# Side-chain choices in a minibinder for a ubiquitin-like domain

The target is a ubiquitin-like domain-containing protein from the Pentapetalae group of flowering plants, and the sequence used may be just one domain of it. The binding site centres on a beta strand, with a neighbouring strand, a helix and several loops contributing.

Target sequence: MAMYIRVKRSKTTYFIHCDPTETILDIKQKLHALIDQPINDQRLILVGTGDVLEDSKTLADQKVENDAVLALTLRKDDNQFEDVNIVRPNDFYQSRDADAGNW

Starting binder, 91 residues: NNADLYEGVTVIIMDEKKTATVIMKANPKVLAKLLNEVLKLIKKYGLKLKAIEVKSPTQIDVIIELDSEEEFDRADKFAKDFFKYLAEFLQ

This is the structural model for those sequences.
């Protein structure tokens, strides 16, 4: 069953076509091809829960649903990742609420 | 079957570049169908086609110019509709 997710960093949103059986590692490989950042430098966070998503688990296992918003943070140096920075805050009235608002 | 000849789609909305880019990877027959739908949705949402870039026989990028908050909102809806089409198309 095909789905898509929204990966957001700063002022950019990547809508990625995927399948619930794909792992976070699979998603990071797609992002590597798009942004040329090594997989080990990528961290994905499920915005609704704040959970850091685990590479070896599937989207379904981690309850990542269609139209989900994932924050992407990149490794700054050997020790830490950047803070979450998503510039367009309209995510909180996104498809969960906004579909009813399609005027 | 369309699923066997399809590789992937990504839509990238970049506020700083004021663009939405549709990256489509598939065999040429599927690409033609995907491009046709992208162009129909661009028209449906009143978006501005900036470029169509044929990157290879199996990749086409469509670049949409976005000049206002309203156009960013319409690009979001465009992407949602295109992914809905893809879900049905690939069944």
């Amino acid at each position: 069953m095909a789905m898509y997710i929204r990966v957001k960093r700063s002022k950019t949103t990547y809508f990625i076509h995927c399948d619930p059986t794909e792992t976070i590692l699979d998603i990071k490989q797609k992002l590597h091809a798009l942004i040329d950042q090594p997989i080990n430098d990528q961290r994905l966070i499920l915005v609704g829960t704040g959970d850091v998503l685990e590479d070896s688990k599937t989207l379904a296992d981690q309850k990542v649903e269609n139209d989900a918003v994932l924050a992407l943070t990149l490794r700054k140096d050997d020790n830490q990742f950047e803070d979450v920075n998503i510039v367009r805050p309209n995510d909180f009235y996104q498809s969960r609420d906004a579909d009813a608002g399609n005027w | 079957n369309n699923a066997d000849l399809y590789e992937g789609v990504t839509v990238i909305i970049m506020d700083e570049k004021k663009t939405a880019t549709v990256i489509m990877k598939a065999n040429p027959k599927v690409l033609a169908k995907l491009l046709n739908e992208v162009l129909k949705l661009i028209k449906k949402y009143g978006l501005k086609l900036k470029a169509i870039e044929v990157k290879s026989p199996t990749q086409i990028d469509v670049i949409i110019e976005l000049d206002s908050e309203e156009e960013f909102d319409r690009a979001d809806k465009f992407a949602k509709d295109f992914f809905k089409y893809l879900a049905e198309f690939l069944q």

The binder's first strand pairs with the target's strand through backbone hydrogen bonds to target T13, F15 and H17, while its second helix lies against target Y4, R6, F15 and H17. All structures and outcomes here are computed predictions, untested by experiment.

Each mutant is compared with the parent sequence, meaning the best design so far, and its edits carry forward only if it ranks higher. Edited positions always belong to the binder.

## Mutant 1

How is binding affected by V to L at position 11 and I to N at position 12? In the first strand, V11 rests on target F15 and I12 on target Y14.

Very negatively, the prediction says. L11 and N12 keep the same partners, so the contacts don't explain the drop. Losing two beta-branched residues may destabilize the strand, and polar asparagine may suit an aromatic neighbour poorly.

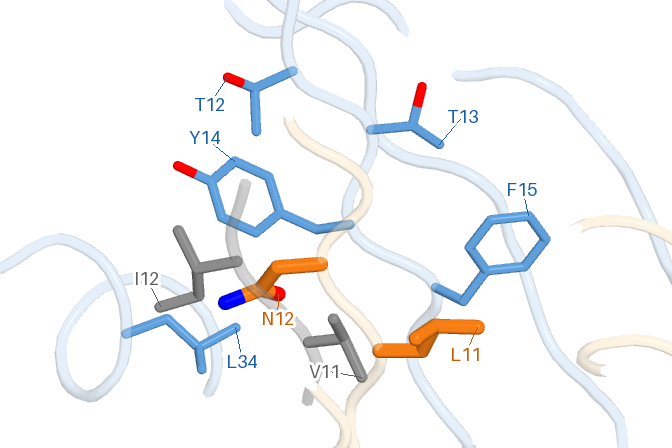
V to L at position 11 and I to N at position 12 near target Y14 and F15, with old side chains gray, new ones orange and target residues blue. Throughout, dashed lines are the polar contacts of just the one model drawn; the discussion ignores those that don't recur across predictions.

## Mutant 2

Does the mutant with V to F at position 11 and I to Y at position 13 outperform the parent sequence? Both original side chains lie against target F15.

No, they are predicted to perform alike. Both rings meet target F15, binder Y13 also leans on target T13, and new contacts form elsewhere with target N90 and Y93. There seems to be room for aromatics, but no reward.

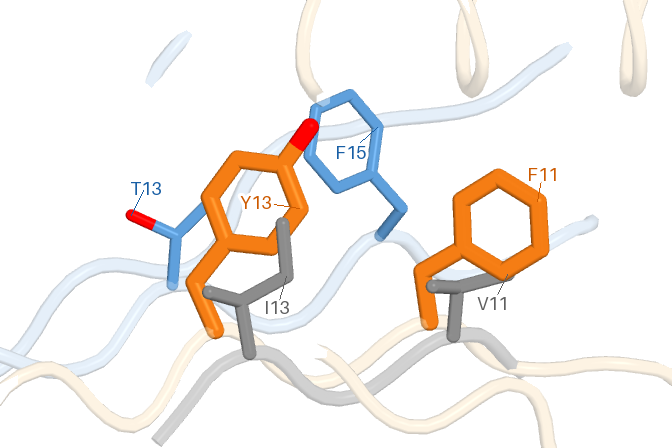
V to F at position 11 and I to Y at position 13, with target T13 and F15.

## Mutant 3

Assume I to Y at position 13 and M to Q at position 14, where I13 sits on target F15 and M14 grazes target K11 and T12. Is binding predicted to drop?

No, it is predicted to stay level. The new residues reproduce the old contacts, suggesting that position 14 need not be hydrophobic.

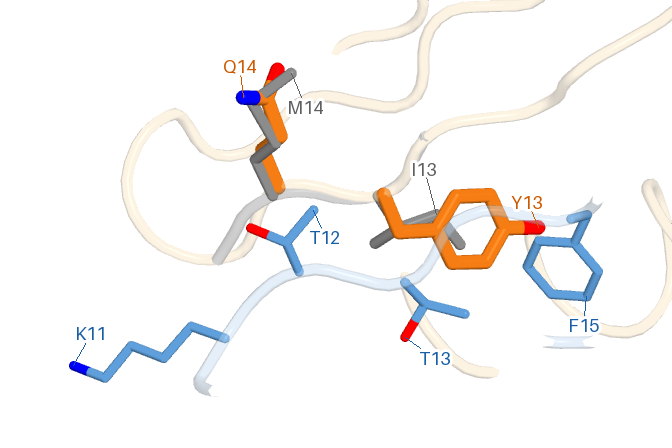
I to Y at position 13 and M to Q at position 14, with target K11, T12, T13 and F15.

## Mutant 4

Consider I to A at position 23 and L to G at position 90. I23, in the second strand, brushes target L34, and L90, in the second helix, brushes target H17. Do the edits raise, lower or preserve binding?

They lower predicted binding. Neither new residue keeps a steady contact, and binder E16 and L86 lose their hold on target K11 and H17, respectively. Removing this much hydrophobic bulk may loosen the binder's own fold.

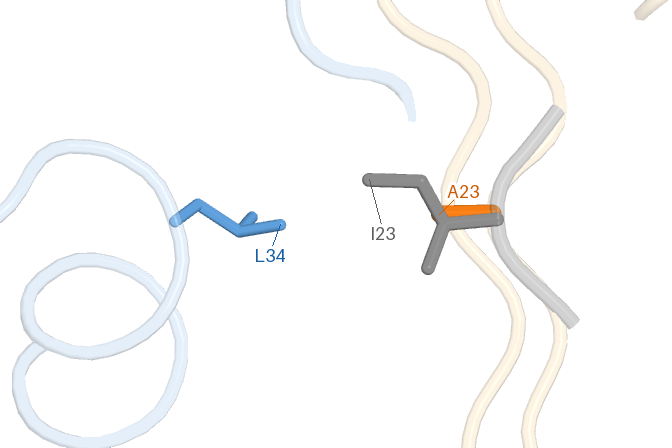
I to A at position 23, with target L34.

## Mutant 5

What do M to H at position 14 and F to G at position 83 do to binding? M14 skims target K11 and T12, while F83, in the second helix, nestles against target Y4, F15 and H17.

They weaken predicted binding. H14 remains peripheral, G83 hardly reaches target Y4, and binder Y6 and V9 lose their hydrogen bonds to target H17. The missing ring is the likelier cause, though the edits are not separated.

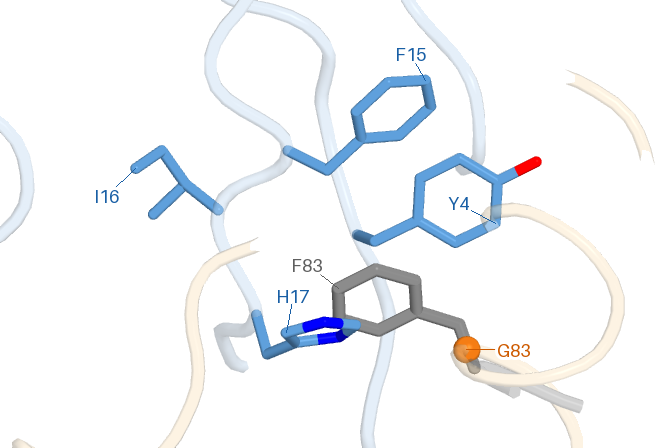
F to G at position 83, with target Y4, F15 and H17.

## Mutant 6

How is binding affected by A to L at position 87, a helix site in faint contact with target A2?

It isn't, really, in the prediction. Leucine settles against target A2 and M3, but binder E16 leaves target K11 and binder D76 loses its salt bridge to target R6. The gains and losses may cancel.

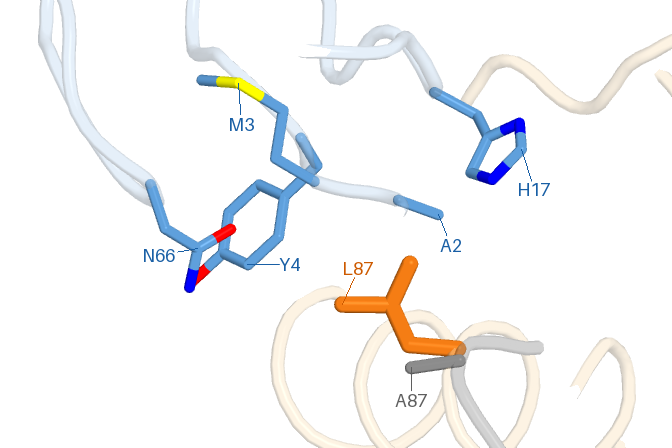
A to L at position 87, with target A2, M3 and Y4.

## Mutant 7

Does the mutant with M to D at position 14 outperform the parent sequence, whose methionine only skirts target K11 and T12?

Yes, it is predicted to bind better, and it becomes the parent sequence. Aspartate touches the same residues just as lightly, so direct contacts don't account for the gain. Its negative charge plausibly suits the surroundings of target K11.

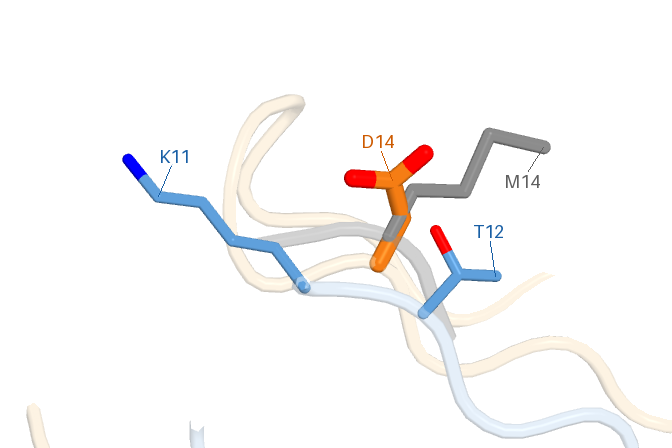
M to D at position 14, with target K11 and T12.

## Mutant 8

Assume K to H at position 77, a helix site with no lasting target contact. Is binding predicted to drop?

No, it is expected to hold level. H77 finds no steady partner either, and a new contact between binder D73 and target Y93 brings no evident benefit.

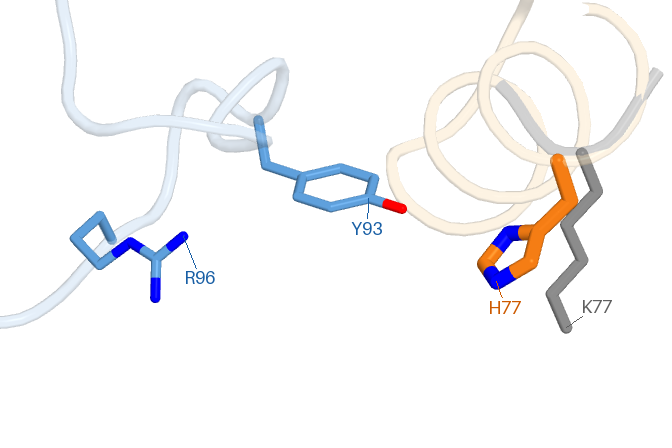
K to H at position 77, with target Y93 and R96.

## Mutant 9

Consider D to H at position 14 and E to R at position 16. D14 lies at the fringe of target K11 and T12, and loop residue E16 rests against that lysine. Is binding raised, lowered or preserved?

Predicted binding is sharply lowered. H14 meets target T12, but R16 has no stable contact, and binder D15 loses a salt bridge it makes with target R88 in the parent sequence. Removing two negative charges and adding a positive one probably works against this basic patch.

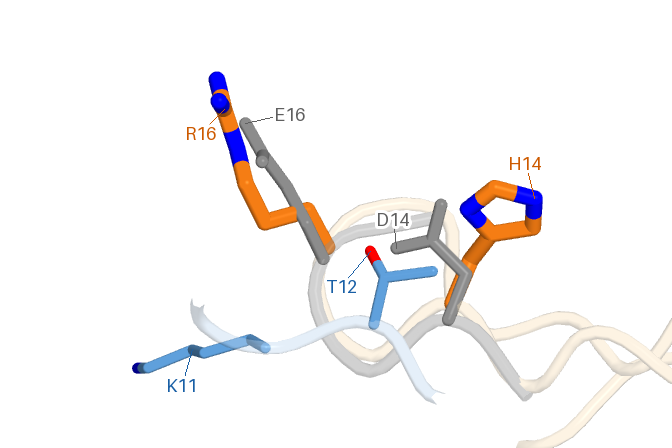
D to H at position 14 and E to R at position 16, with target K11 and T12.

## Mutant 10

What does F to L at position 72 do to binding? F72, in the second helix, has no consistent contact with the target.

It strengthens predicted binding, so L72 joins D14 in the parent sequence. Leucine just reaches target R88, while salt bridges from binder D15 to target R88 and binder D76 to target R6 disappear. These contacts leave the gain unexplained; perhaps the smaller side chain lets the helix settle better.

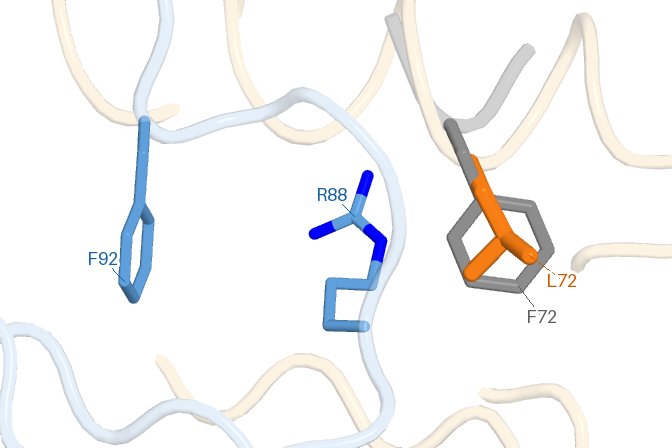
F to L at position 72, with target R88 and F92.

## Mutant 11

How is binding affected by I to V at position 13 and D to E at position 14? I13 pairs with the backbone of target T13 and leans on target F15, while D14 grazes target K11 and T12.

Negatively, according to the prediction. Those contacts persist, and binder D76 even regains its salt bridge to target R6. Valine may cover the target ring less well, or the longer glutamate may misplace the charge.

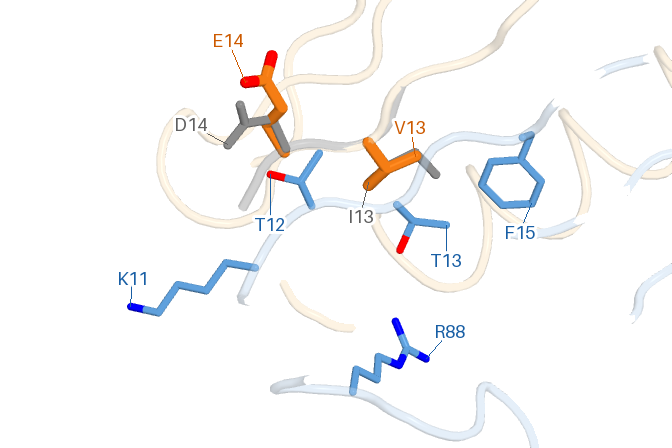
I to V at position 13 and D to E at position 14, with target K11, T12, T13 and F15.

## Mutant 12

Does the mutant with D to E at position 14 and L to Y at position 72 outperform the parent sequence? D14 lightly touches target K11 and T12, as L72 does target R88.

No, it is predicted to underperform. E14 stays peripheral, Y72 lies against target Y93 and the salt bridge to target R6 returns, but binder E16 leaves target K11. Both mutants carrying E14 fare worse, hinting that charge alone is insufficient, although neither isolates that edit.

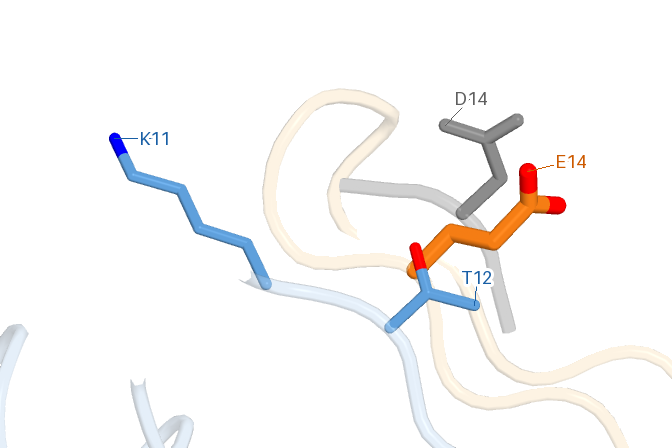
D to E at position 14, with target K11 and T12.

## Mutant 13

Assume E to D at position 16 and F to L at position 83, where E16 contacts target K11 and F83 covers target Y4, F15 and H17. Is binding predicted to drop?

No, it is predicted to stay about the same. D16 adds a salt bridge to target K11, L83 keeps the ring's partners, and binder D73 meets target F92. Each replacement seems to preserve the chemistry that matters.

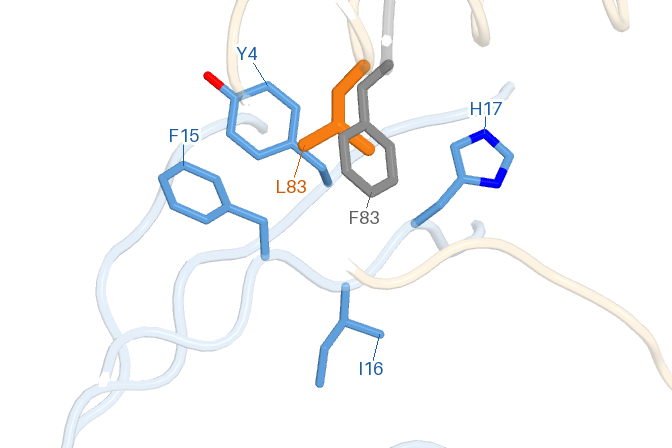
F to L at position 83, with target Y4, F15 and H17.

## Mutant 14

Consider L to F at position 72 and D to T at position 76. L72 brushes target R88, and D76 sits near the similarly charged target D91. Does the pair raise, lower or preserve binding?

It preserves predicted binding. T76 hydrogen-bonds to the backbone of target D91 and touches target F92, while F72 meets target Y93. Further contacts form with those two target rings, but binder V11 loses its packing against target F15. Since phenylalanine ranks below leucine in mutant 10, threonine may be compensating by relieving charge repulsion.

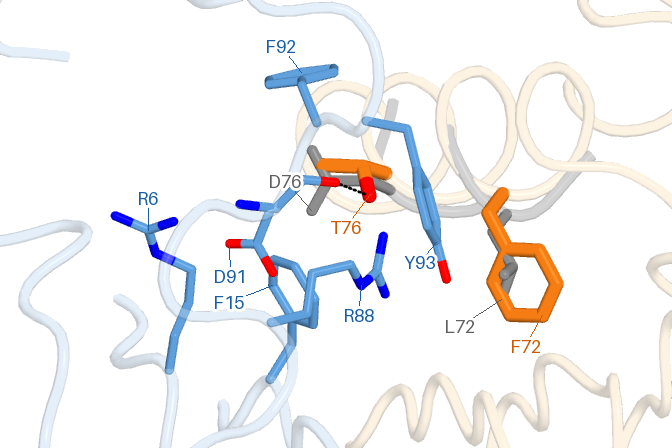
L to F at position 72 and D to T at position 76, with target R88, D91, F92 and Y93.

## Mutant 15

What does E to H at position 16, the loop residue lying along target K11, do to binding?

Nothing notable; predicted binding holds steady. Histidine keeps that contact and hydrogen-bonds to target S10, while binder D14 settles against target T12. Position 16 apparently does not require a negative charge.

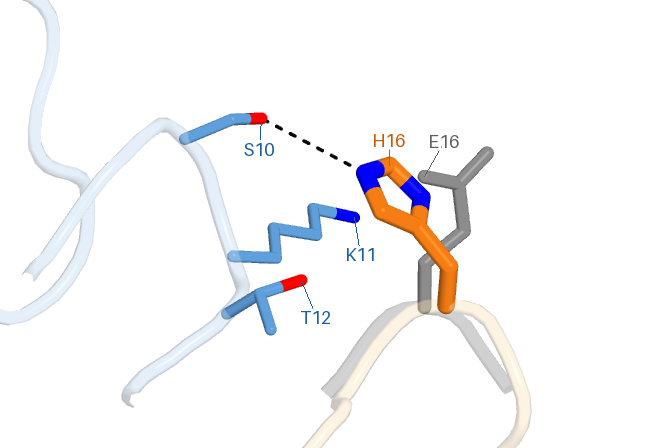
E to H at position 16, with target S10, K11 and T12.

## Mutant 16

How is binding affected by F to L at position 83 alone, replacing the ring that meets target Y4, F15 and H17?

Hardly at all, as modelled. Leucine reaches the same residues, suggesting that hydrophobic bulk matters more here than aromaticity.

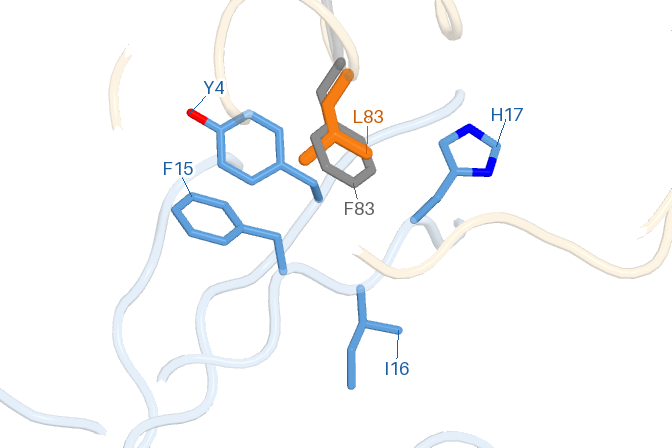
F to L at position 83, with target Y4, F15, I16 and H17.

## Mutant 17

Does the mutant with K to W at position 80 outperform the parent sequence, in which this helix lysine lies near the positive charge of target R6?

No, it is predicted to bind worse. The like-charge pairing is gone, but tryptophan makes only glancing contact with target Y4. The bulky ring may fit poorly at this partly charged spot.

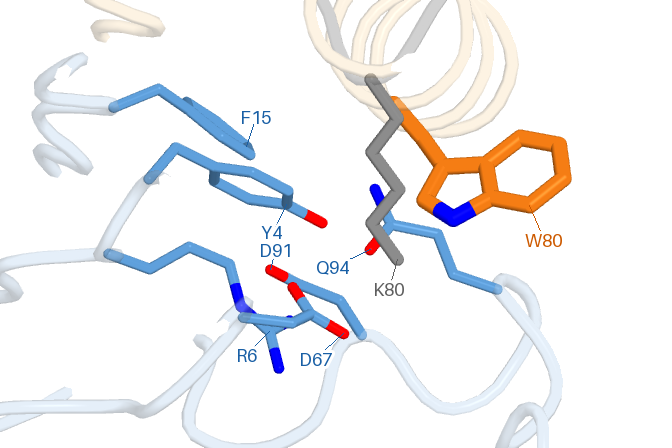
K to W at position 80, with target Y4, R6, D67 and D91.

## Mutant 18

Assume Y to L at position 6 and K to A at position 77. Loop residue Y6 rests on target H17 and hydrogen-bonds to it, while K77 has no regular target partner. Is binding predicted to drop?

No, it is predicted to rise, and both edits enter the parent sequence. L6 only grazes target H17 and A77 makes no steady contact, so the contacts offer no explanation. Alanine may stabilize the helix or leucine may suit the loop, but neither can be credited alone.

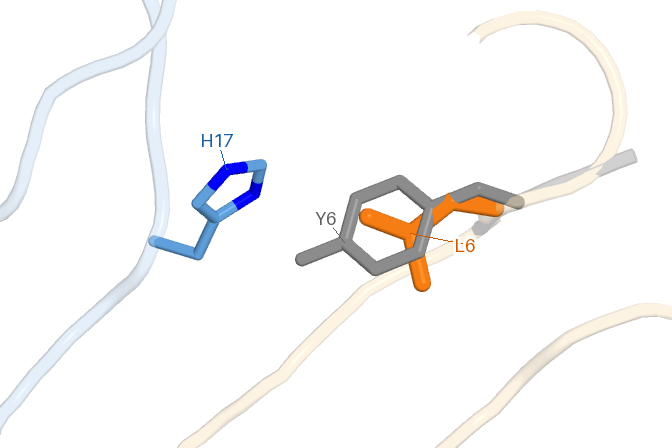
Y to L at position 6, with target H17 and the old binder laid onto the new pose.

## Mutant 19

Consider R to L at position 74, a helix site that does not steadily engage the target. Does it raise, lower or preserve binding?

It preserves predicted binding, and the parent sequence stands. Leucine makes no lasting contact either, which probably explains the indifference.

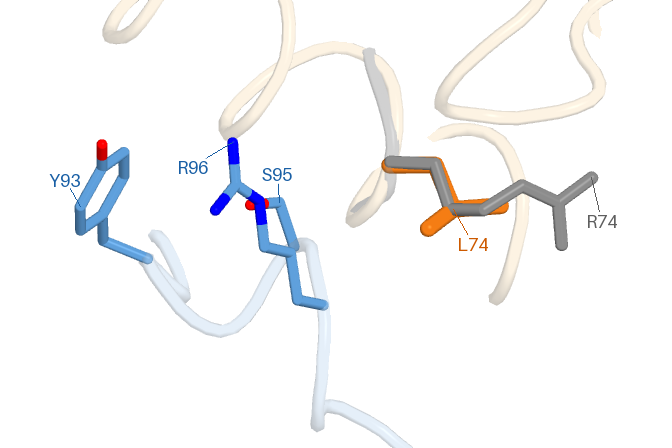
R to L at position 74, with target Y93, S95 and R96.

## The best design and what the target wants

Mutant 18 is the best overall, with far better predicted binding than the start and a confidently modelled interface. It carries Y to L at position 6, M to D at position 14, F to L at position 72 and K to A at position 77.

Final sequence: NNADLLEGVTVIIDDEKKTATVIMKANPKVLAKLLNEVLKLIKKYGLKLKAIEVKSPTQIDVIIELDSEEELDRADAFAKDFFKYLAEFLQ

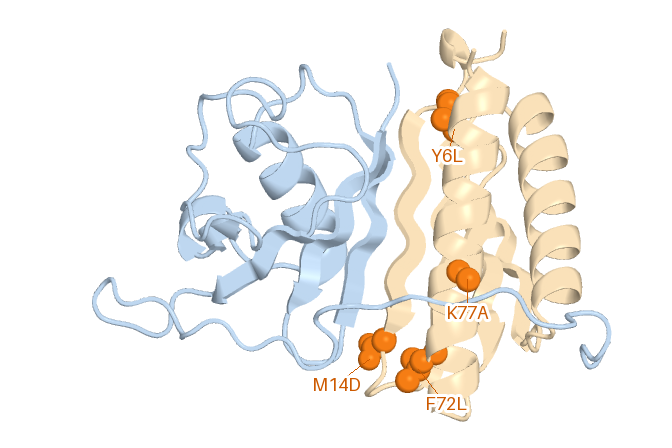
The whole final complex, with the target pale blue, the binder pale orange and side chains that differ from the start as orange spheres.

The predictions favor a binder strand, positions 9 to 13, paired with the backbone of target T13, F15 and H17. Binder T10 meets target L34, and hydrophobic side chains at 11 to 13 cover target Y14 and F15, with aromatics tolerated at 11 and 13. From the helix, binder A79 meets target F15, and phenylalanine or leucine at 83 covers target Y4, F15 and H17.

Around this core, they favor aspartate at binder position 14, beside D15 and near target K11, while position 16 accepts glutamate, aspartate or histidine. Leucine at 72 and the pair L6 and A77 are also favored, despite little direct contact.

They disfavor tryptophan at binder position 80. From combined edits, and so with less certain blame, they also warn against L11 with N12, H14 with R16, glutamate at 14, glycine at 83, and trimming positions 23 and 90 together. Extra contacts with the target's terminal stretches bring no predicted gain in these mutants.